Nanobody substitutions against an anti-sigma factor antagonist from Gemmatimonadota

Target, the anti-sigma factor antagonist: MNVETSVSGTTAVATVSGRVDSANAKDFDQALRAIIDQGVSGLVVDCSGLKYMSSAGLRVLLIAIRKTNAAGGGLALCRVPEHIREVLEVSGFVRLTKVFDTPEDAQASFSG

Starting nanobody, numbered sequentially along the chain shown: EVQLVESGGGLVQAGGSLRLSCVASGITDDDGFLAWYRQPPGNERDWVATIFGDLTAYADSVKGRFTVSRDNAKNTLYLQMNSLEPEDTATYYCWDVFNQIWGQGTLVTVSS

Every structure and every verdict on binding below is computed; none has been measured at the bench.

1. The first round makes two substitutions in the starting nanobody, F52Y in CDR2 and V97I in CDR3. The predicted change in binding for the pair is a decrease, so the starting design remains the baseline. Phe52 of the binder lies against Leu62, Ile63 and Arg66 on a target helix; Tyr52 keeps Leu62 and Arg66 but loses Ile63. Ile97 still touches target Ser91, as Val97 did. The backbone hydrogen bond from binder Asp31 to target Arg59 also disappears. These losses may account for the result, but the round cannot say which substitution is responsible.

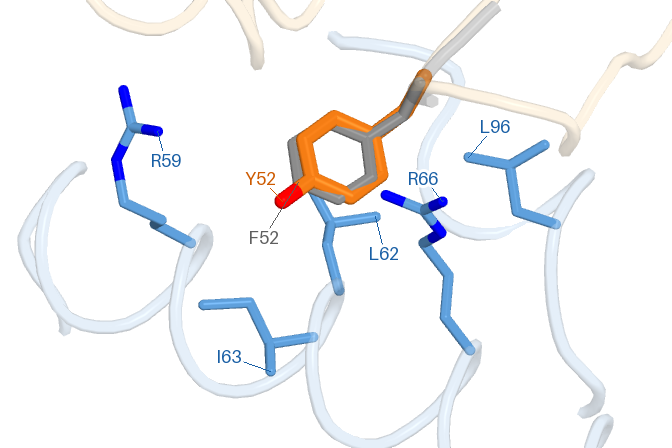
Close-up of F52Y, with the old side chain in gray, the new one in orange and target residues Arg59, Leu62, Ile63, Arg66 and Leu96 in blue. Only one of the repeated predictions is pictured each time, with dashes for its possible hydrogen bonds; the text counts only contacts that most of the models share.

2. The next round combines G53E and A57G, both in CDR2. The double mutant is classified, by prediction, as strongly affinity-reducing, and the baseline stands. Gly53 makes only slight contact with target Arg66, whereas Glu53 forms a salt bridge with it. Ala57 rests on target Arg95, a contact that Gly57 gives up. Elsewhere, Asp29 loses its salt bridge with Arg59, Asp31 loses its backbone hydrogen bond to the same arginine, and Phe52 loses Ile63. The likely inference is that one added charge pair does not repay the contacts lost around it.

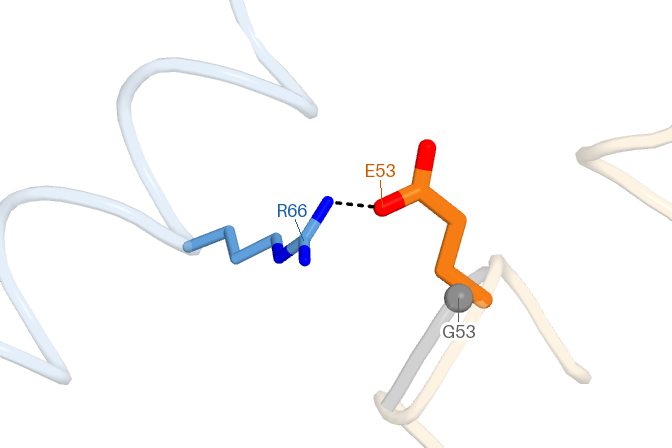
Close-up of G53E beside target residue Arg66.

3. Four CDR2 substitutions enter together here: T50F, F52H, G53A and L55I. They are predicted to compromise affinity for the target severely, and the baseline is kept. In the baseline, Thr50 touches Leu96, Phe52 covers Leu62, Ile63 and Arg66, and Leu55 sits among Ile65, Arg66 and Leu96. The variant's placement on the target is too uncertain for its new contacts to be read. Histidine is more polar than phenylalanine, which may suit the greasy part of this surface poorly, but the four changes cannot be separated.

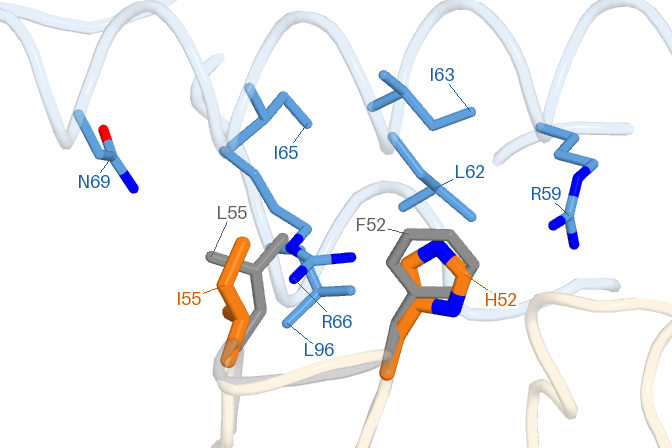
Close-up of L55I and F52H, with the variant laid onto the earlier design's pose, near target residues Arg59, Leu62, Ile63, Ile65, Arg66, Asn69 and Leu96.

4. This round pairs T50P with L55F, again in CDR2. The modelled interface after the two substitutions is plausibly much less stable, and the baseline is unchanged. Thr50 and Leu55 both contact target Leu96, and Leu55 also reaches Ile65 and Arg66. No reliable arrangement is predicted for the variant, so the fate of these contacts is unknown. Proline restricts the backbone and phenylalanine is bulkier than leucine; either could disturb the loop, though this remains an inference about the pair.

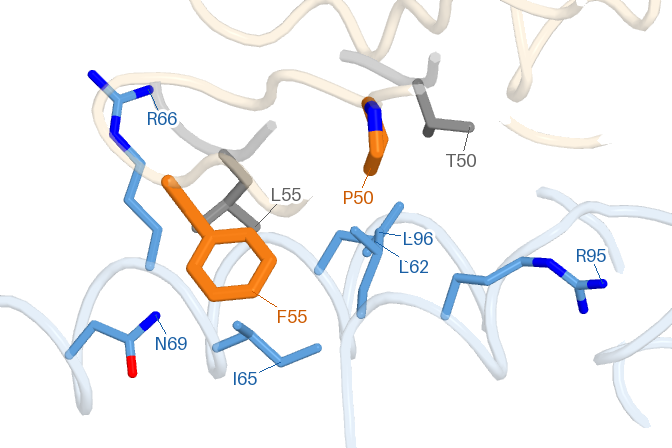
Close-up of L55F and T50P near target residues Leu62, Ile65, Arg66, Asn69, Arg95 and Leu96.

5. A single substitution, D54E, is tested next in CDR2. With it, this binder is predicted to grip the target worse, and the baseline holds. Asp54 forms a salt bridge with target Arg66. Glu54, with the same charge on a longer side chain, keeps that bridge and also lies against the arginine. The recorded loss is elsewhere: Phe33 in CDR1 no longer touches target Ser91. That loss may contribute, since the charge pair itself survives.

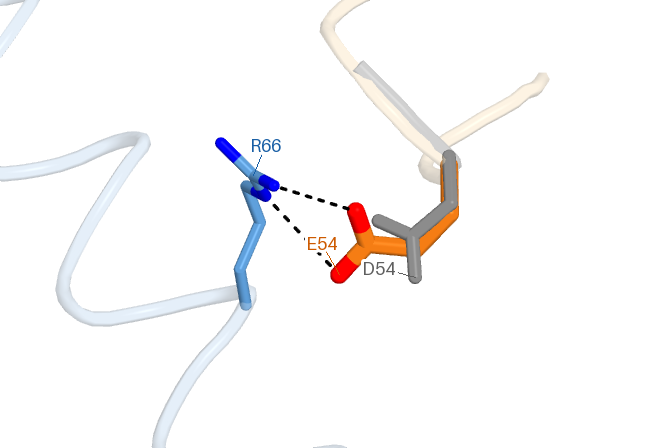
Close-up of D54E beside target residue Arg66.

6. This round joins F52I and D54E in CDR2 to V97Q and F98N in CDR3. The predicted change in binding is a large decrease, leaving the baseline in place. Phe52 and Phe98 both cover Leu62 in the baseline, with Phe98 also touching Ser55 and Arg59, while Val97 meets Ser91. The model does not settle on a dependable position for the variant. Two aromatic rings are removed, and polar side chains replace two nonpolar ones in CDR3; a loss of hydrophobic cover is a reasonable inference for the set as a whole.

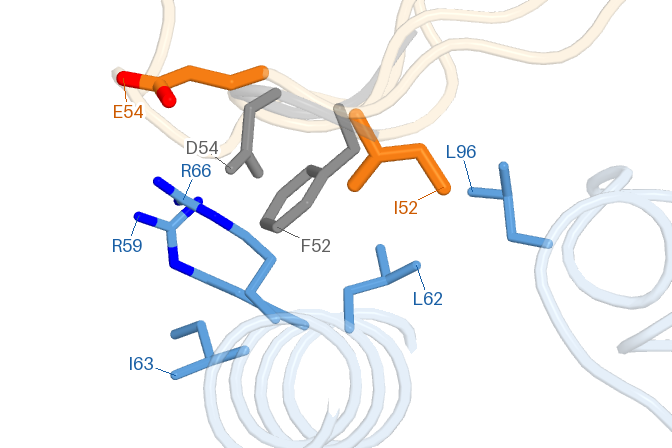
Close-up of F52I and D54E, with the variant laid onto the earlier design's pose, near target residues Arg59, Leu62, Ile63, Arg66 and Leu96.

7. The substitutions here are D31L in CDR1 and L55F in CDR2. The double mutant is predicted to be strongly affinity-reducing, and the baseline is retained. Asp31 forms a salt bridge with target Arg66 and a backbone hydrogen bond to Arg59, while Leu55 fills the space by Ile65, Arg66 and Leu96. The variant's predicted pose is not trustworthy enough to list replacements. Leucine carries no charge and so cannot form the salt bridge, which probably matters beside two arginines, although L55F may share the blame.

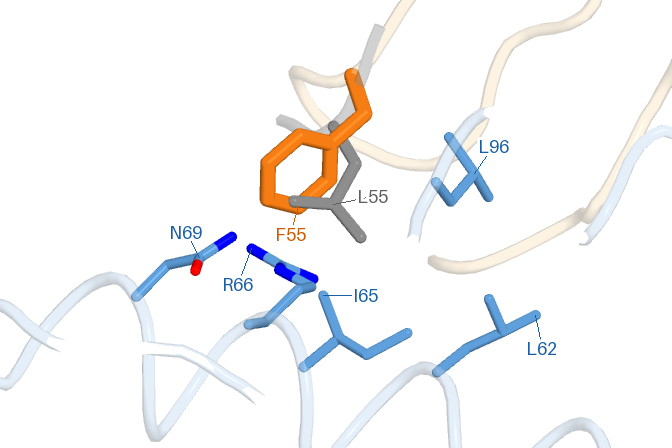
Close-up of L55F near target residues Leu62, Ile65, Arg66, Asn69 and Leu96.

8. F33L in CDR1 is combined with V97N in CDR3. Together they are predicted to compromise affinity for the target severely, and the baseline does not move. Phe33 spans target residues Leu62, Ser91, Phe93 and Leu96; Leu33 retains only Leu62. Asn97 still touches Ser91, as Val97 does. The smaller, non-aromatic side chain at position 33 apparently covers too little of the hydrophobic surface, although the polar asparagine may add to the harm.

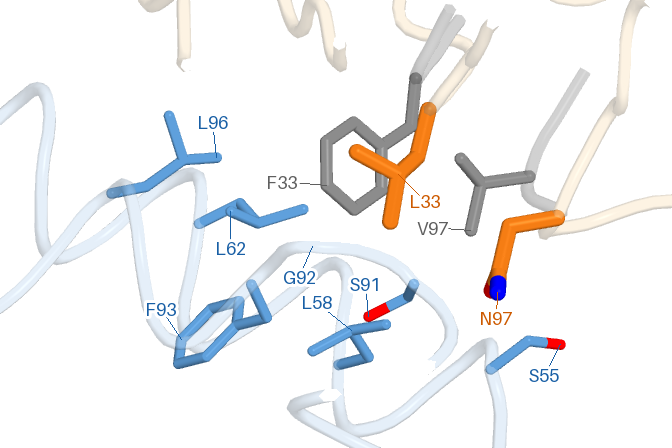
Close-up of F33L and V97N near target residues Ser55, Leu58, Leu62, Ser91, Gly92, Phe93 and Leu96.

9. Four substitutions are spread over the three loops: D29E in CDR1, T50M and A57F in CDR2, and F98L in CDR3. The computed interface is plausibly far less stable, and the baseline persists. Asp29 is paired with target Arg59, Thr50 touches Leu96, Ala57 rests on Arg95, and Phe98 covers Ser55, Arg59 and Leu62. None of these contacts can be followed into the variant, whose pose is unclear. D29E preserves the negative charge, so the added bulk at positions 50 and 57 or the lost ring at 98 seems a likelier source of trouble.

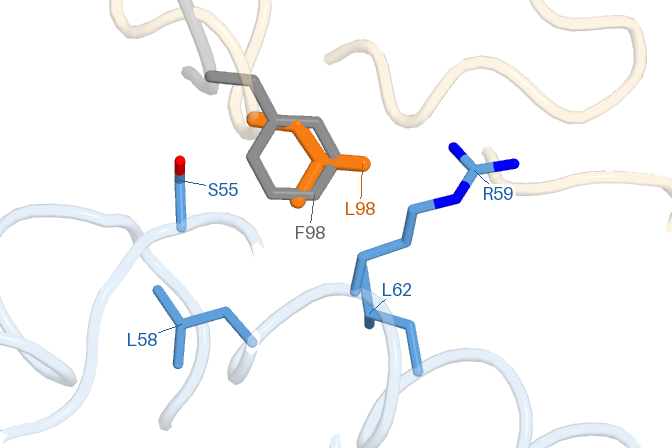
Close-up of F98L near target residues Ser55, Leu58, Arg59 and Leu62.

10. This round changes four neighboring CDR2 positions: F52Y, D54E, T56I and A57G. With them, this binder is predicted to grip the target better, and the quadruple mutant becomes the baseline. Tyr52 keeps Leu62 and Arg66, Glu54 keeps its salt bridge with Arg66, Ile56 has only a marginal contact with Leu96, and Gly57 merely grazes Arg95 and Leu96. The design loses Asp31's backbone hydrogen bond to Arg59 and Phe98's contact with Ser55. In return, the side chains of Tyr37 and Thr50 form hydrogen bonds to the backbone of Val90 and Ser91, and Trp47 reaches Gly92. These gains plausibly outweigh the losses, but only for the combination.

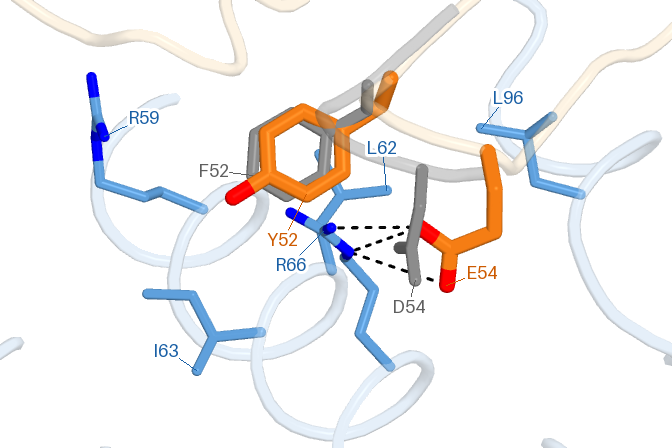
Close-up of F52Y and D54E near target residues Arg59, Leu62, Ile63, Arg66 and Leu96.

11. On the new baseline, CDR3 receives the single substitution W95Y. The predicted change in binding is a decrease, and the baseline stays put. Trp95 lies against target Val90, whereas Tyr95 makes no lasting contact with the target. Thr50 also loses its contact with Gly92. Tyrosine is smaller than tryptophan, so it may simply cover too little of the surface here.

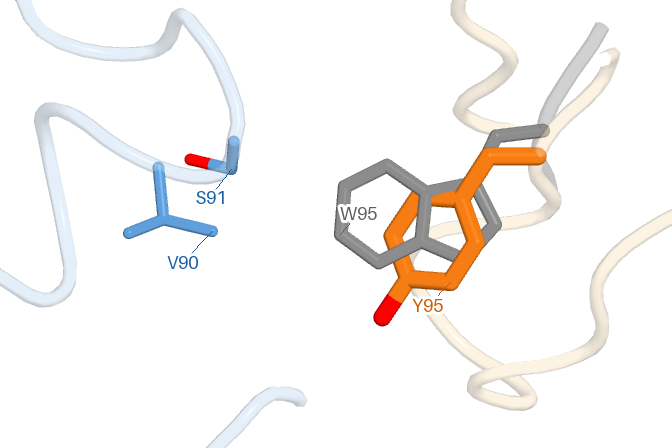
Close-up of W95Y near target residues Val90 and Ser91.

12. Two CDR3 substitutions follow, V97I and Q100N. The double mutant is predicted to be affinity-enhancing, and it takes over as the baseline. Ile97 touches target Ser91 just as Val97 did, and neither Gln100 nor Asn100 has a lasting contact with the target. The contacts therefore do not explain the improvement, nor do they show which substitution brings it.

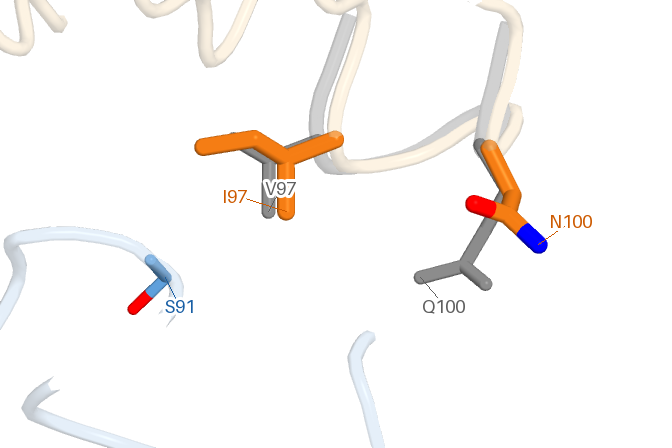
Close-up of V97I and Q100N near target residue Ser91.

13. F33W in CDR1 is tried with G57D in CDR2. The pair is predicted to compromise affinity for the target severely, and the baseline is preserved. Phe33 contacts Leu62, Ser91, Phe93 and Leu96, while Gly57 only brushes Arg95 and Leu96. The variant has no well-defined predicted placement. Tryptophan is aromatic but larger than phenylalanine, so crowding at position 33 is one possible cause; the effect of Asp57 cannot be told apart from it.

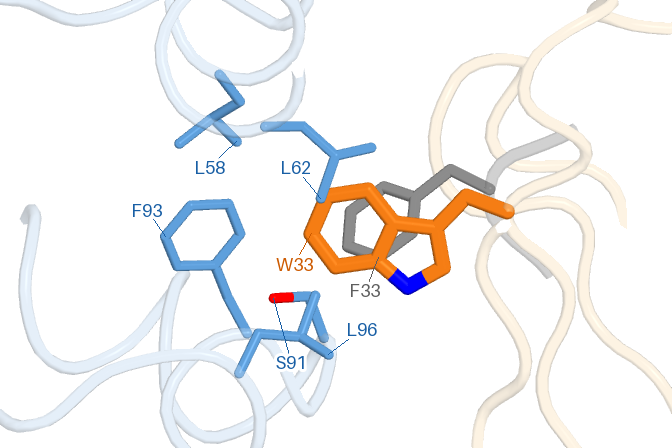
Close-up of F33W near target residues Leu58, Leu62, Ser91, Phe93 and Leu96.

14. D31N and F33L in CDR1 are combined with G53K and L55I in CDR2. The modelled interface is plausibly much less stable, and the baseline remains. Asn31 loses the salt bridge with target Arg66, Leu33 again retains only Leu62, and Lys53 brings a positive charge close to the positively charged Arg66. Ile55 keeps all of Leu55's contacts. Phe98 exchanges Leu62 for Ser55. Weaker charge pairing and reduced hydrophobic cover together offer a plausible explanation, without assigning a share to each substitution.

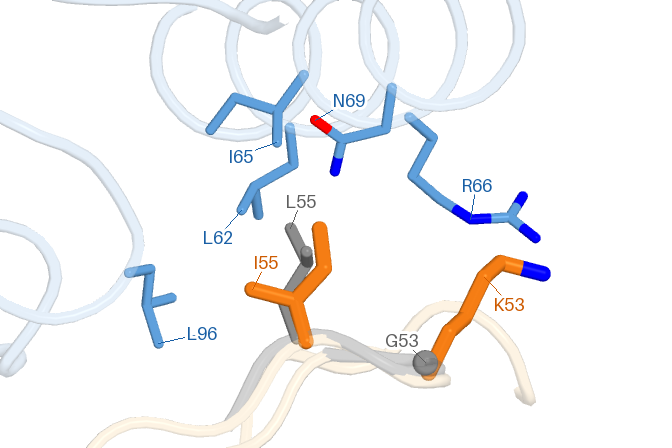
Close-up of L55I and G53K near target residues Leu62, Ile65, Arg66, Asn69 and Leu96.

15. Four CDR2 substitutions are made at once: G53A, E54Q, G57P and Y58G. With them, this binder is predicted to grip the target far worse, and the baseline is not replaced. Glu54 holds Arg66 through a salt bridge, and Tyr58 makes a hydrogen bond to Arg95 through its own backbone. The variant's contacts cannot be assigned with any confidence. Glutamine is neutral and cannot form that salt bridge, which may be part of the problem, but three other changes accompany it.

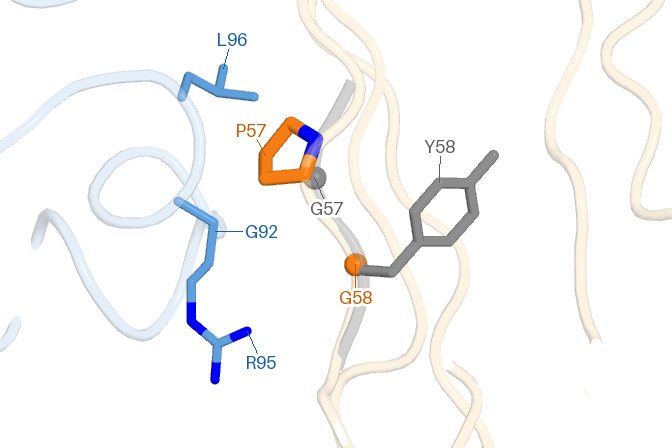
Close-up of G57P and Y58G, with the variant laid onto the earlier design's pose, near target residues Gly92, Arg95 and Leu96.

16. CDR3 now takes the single substitution I97F. The predicted change in binding is a large decrease, and the baseline is left as it was. Ile97 touches only Ser91 of the target, while Phe97 reaches Ser55, Leu58 and Ser91. Thr50 loses its contact with Gly92. The added contacts do not explain so large a drop; the bulky ring may crowd this position, but that is only an inference.

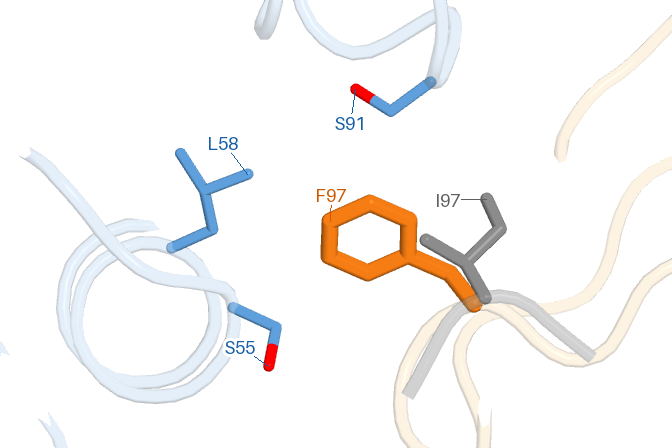
Close-up of I97F near target residues Ser55, Leu58 and Ser91.

17. A single substitution, G53L, is made in CDR2. The mutant is predicted to be affinity-enhancing, and it becomes the baseline. Gly53 hardly meets target Arg66, whereas Leu53 lies against it. In CDR1, Asp31 shifts its salt bridge from Arg66 to Arg59. Glu54 remains paired with Arg66, so both arginines are still matched by acids. The extra nonpolar contact with the arginine side chain plausibly helps.

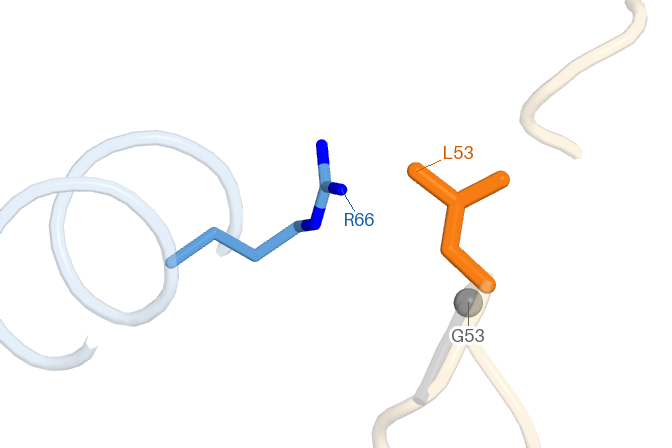
Close-up of G53L beside target residue Arg66.

18. The substitutions in this round are D31W in CDR1 and T50N, Y52L and E54W in CDR2. They are predicted to compromise affinity for the target severely, and the baseline survives. Asp31 and Glu54 form salt bridges with Arg59 and Arg66, Thr50 bonds to the backbone of Ser91, and Tyr52 covers Leu62 and Arg66. The variant's binding arrangement is left unresolved. Replacing two acids with neutral tryptophans removes both charge partners, a likely contributor among the four changes.

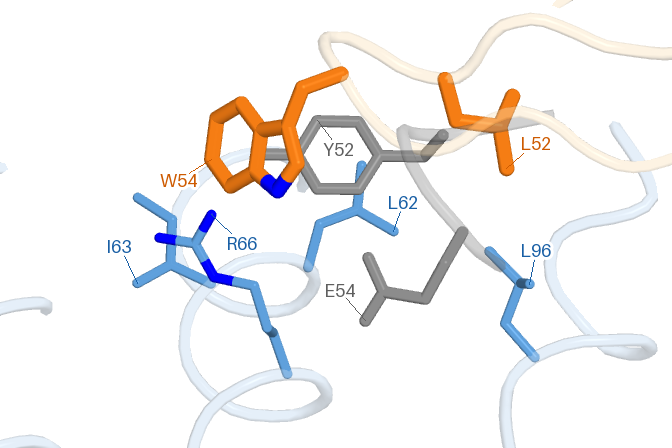
Close-up of Y52L and E54W near target residues Leu62, Ile63, Arg66 and Leu96.

The best design overall is the one reached with G53L. It differs from the starting nanobody by F52Y, G53L, D54E, T56I, A57G, V97I and Q100N, and its predicted binding is far better than the start's.

Final nanobody: EVQLVESGGGLVQAGGSLRLSCVASGITDDDGFLAWYRQPPGNERDWVATIYLELIGYADSVKGRFTVSRDNAKNTLYLQMNSLEPEDTATYYCWDIFNNIWGQGTLVTVSS

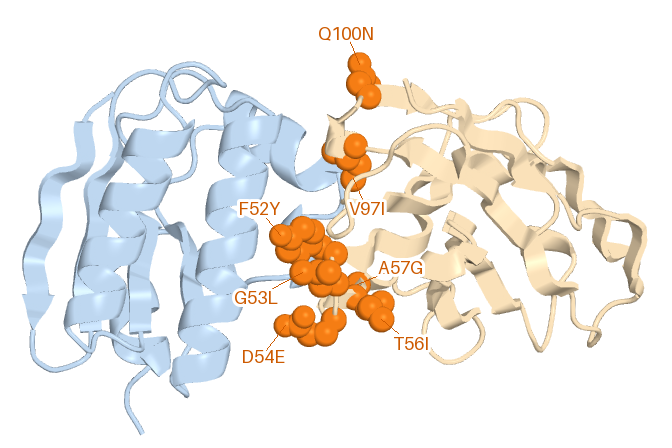
The whole final complex, with the target in pale blue, the binder in pale orange and the side chains that differ from the start shown as orange spheres.

What the predictions favor is a binder that matches the target's arginines with acids and covers the nonpolar surface between them. Asp29 and Asp31 pair with Arg59, Glu54 with Arg66, and Asp60 with Arg95. Every substitution that removes the charge at position 31 or 54 falls in a losing combination. Glutamate at 54 loses alone but belongs to a winning group, so its value depends on its neighbors.

Position 33 favors phenylalanine, which spans Leu62, Ser91, Phe93 and Leu96; leucine and tryptophan appear only in losing pairs or groups. Position 52 favors an aromatic residue, with tyrosine carried in the final design, and position 98 favors phenylalanine. Leu55 is best left alone on present evidence, although its replacements were never tested singly. Trp95 is better supported, because tyrosine loses there by itself.

At position 53, leucine is the one clear gain, while glutamate, lysine and alanine occur only in losing combinations. Position 97 suits a compact nonpolar residue such as isoleucine and disfavors phenylalanine. Thr50, whose side chain bonds to the backbone of Ser91, is worth keeping, and glycine is tolerated at 57. The main things to avoid are a positive charge near Arg66, the loss of acids facing the arginines, and bulk at position 97. Where substitutions were made together, these remain cautious preferences rather than rules.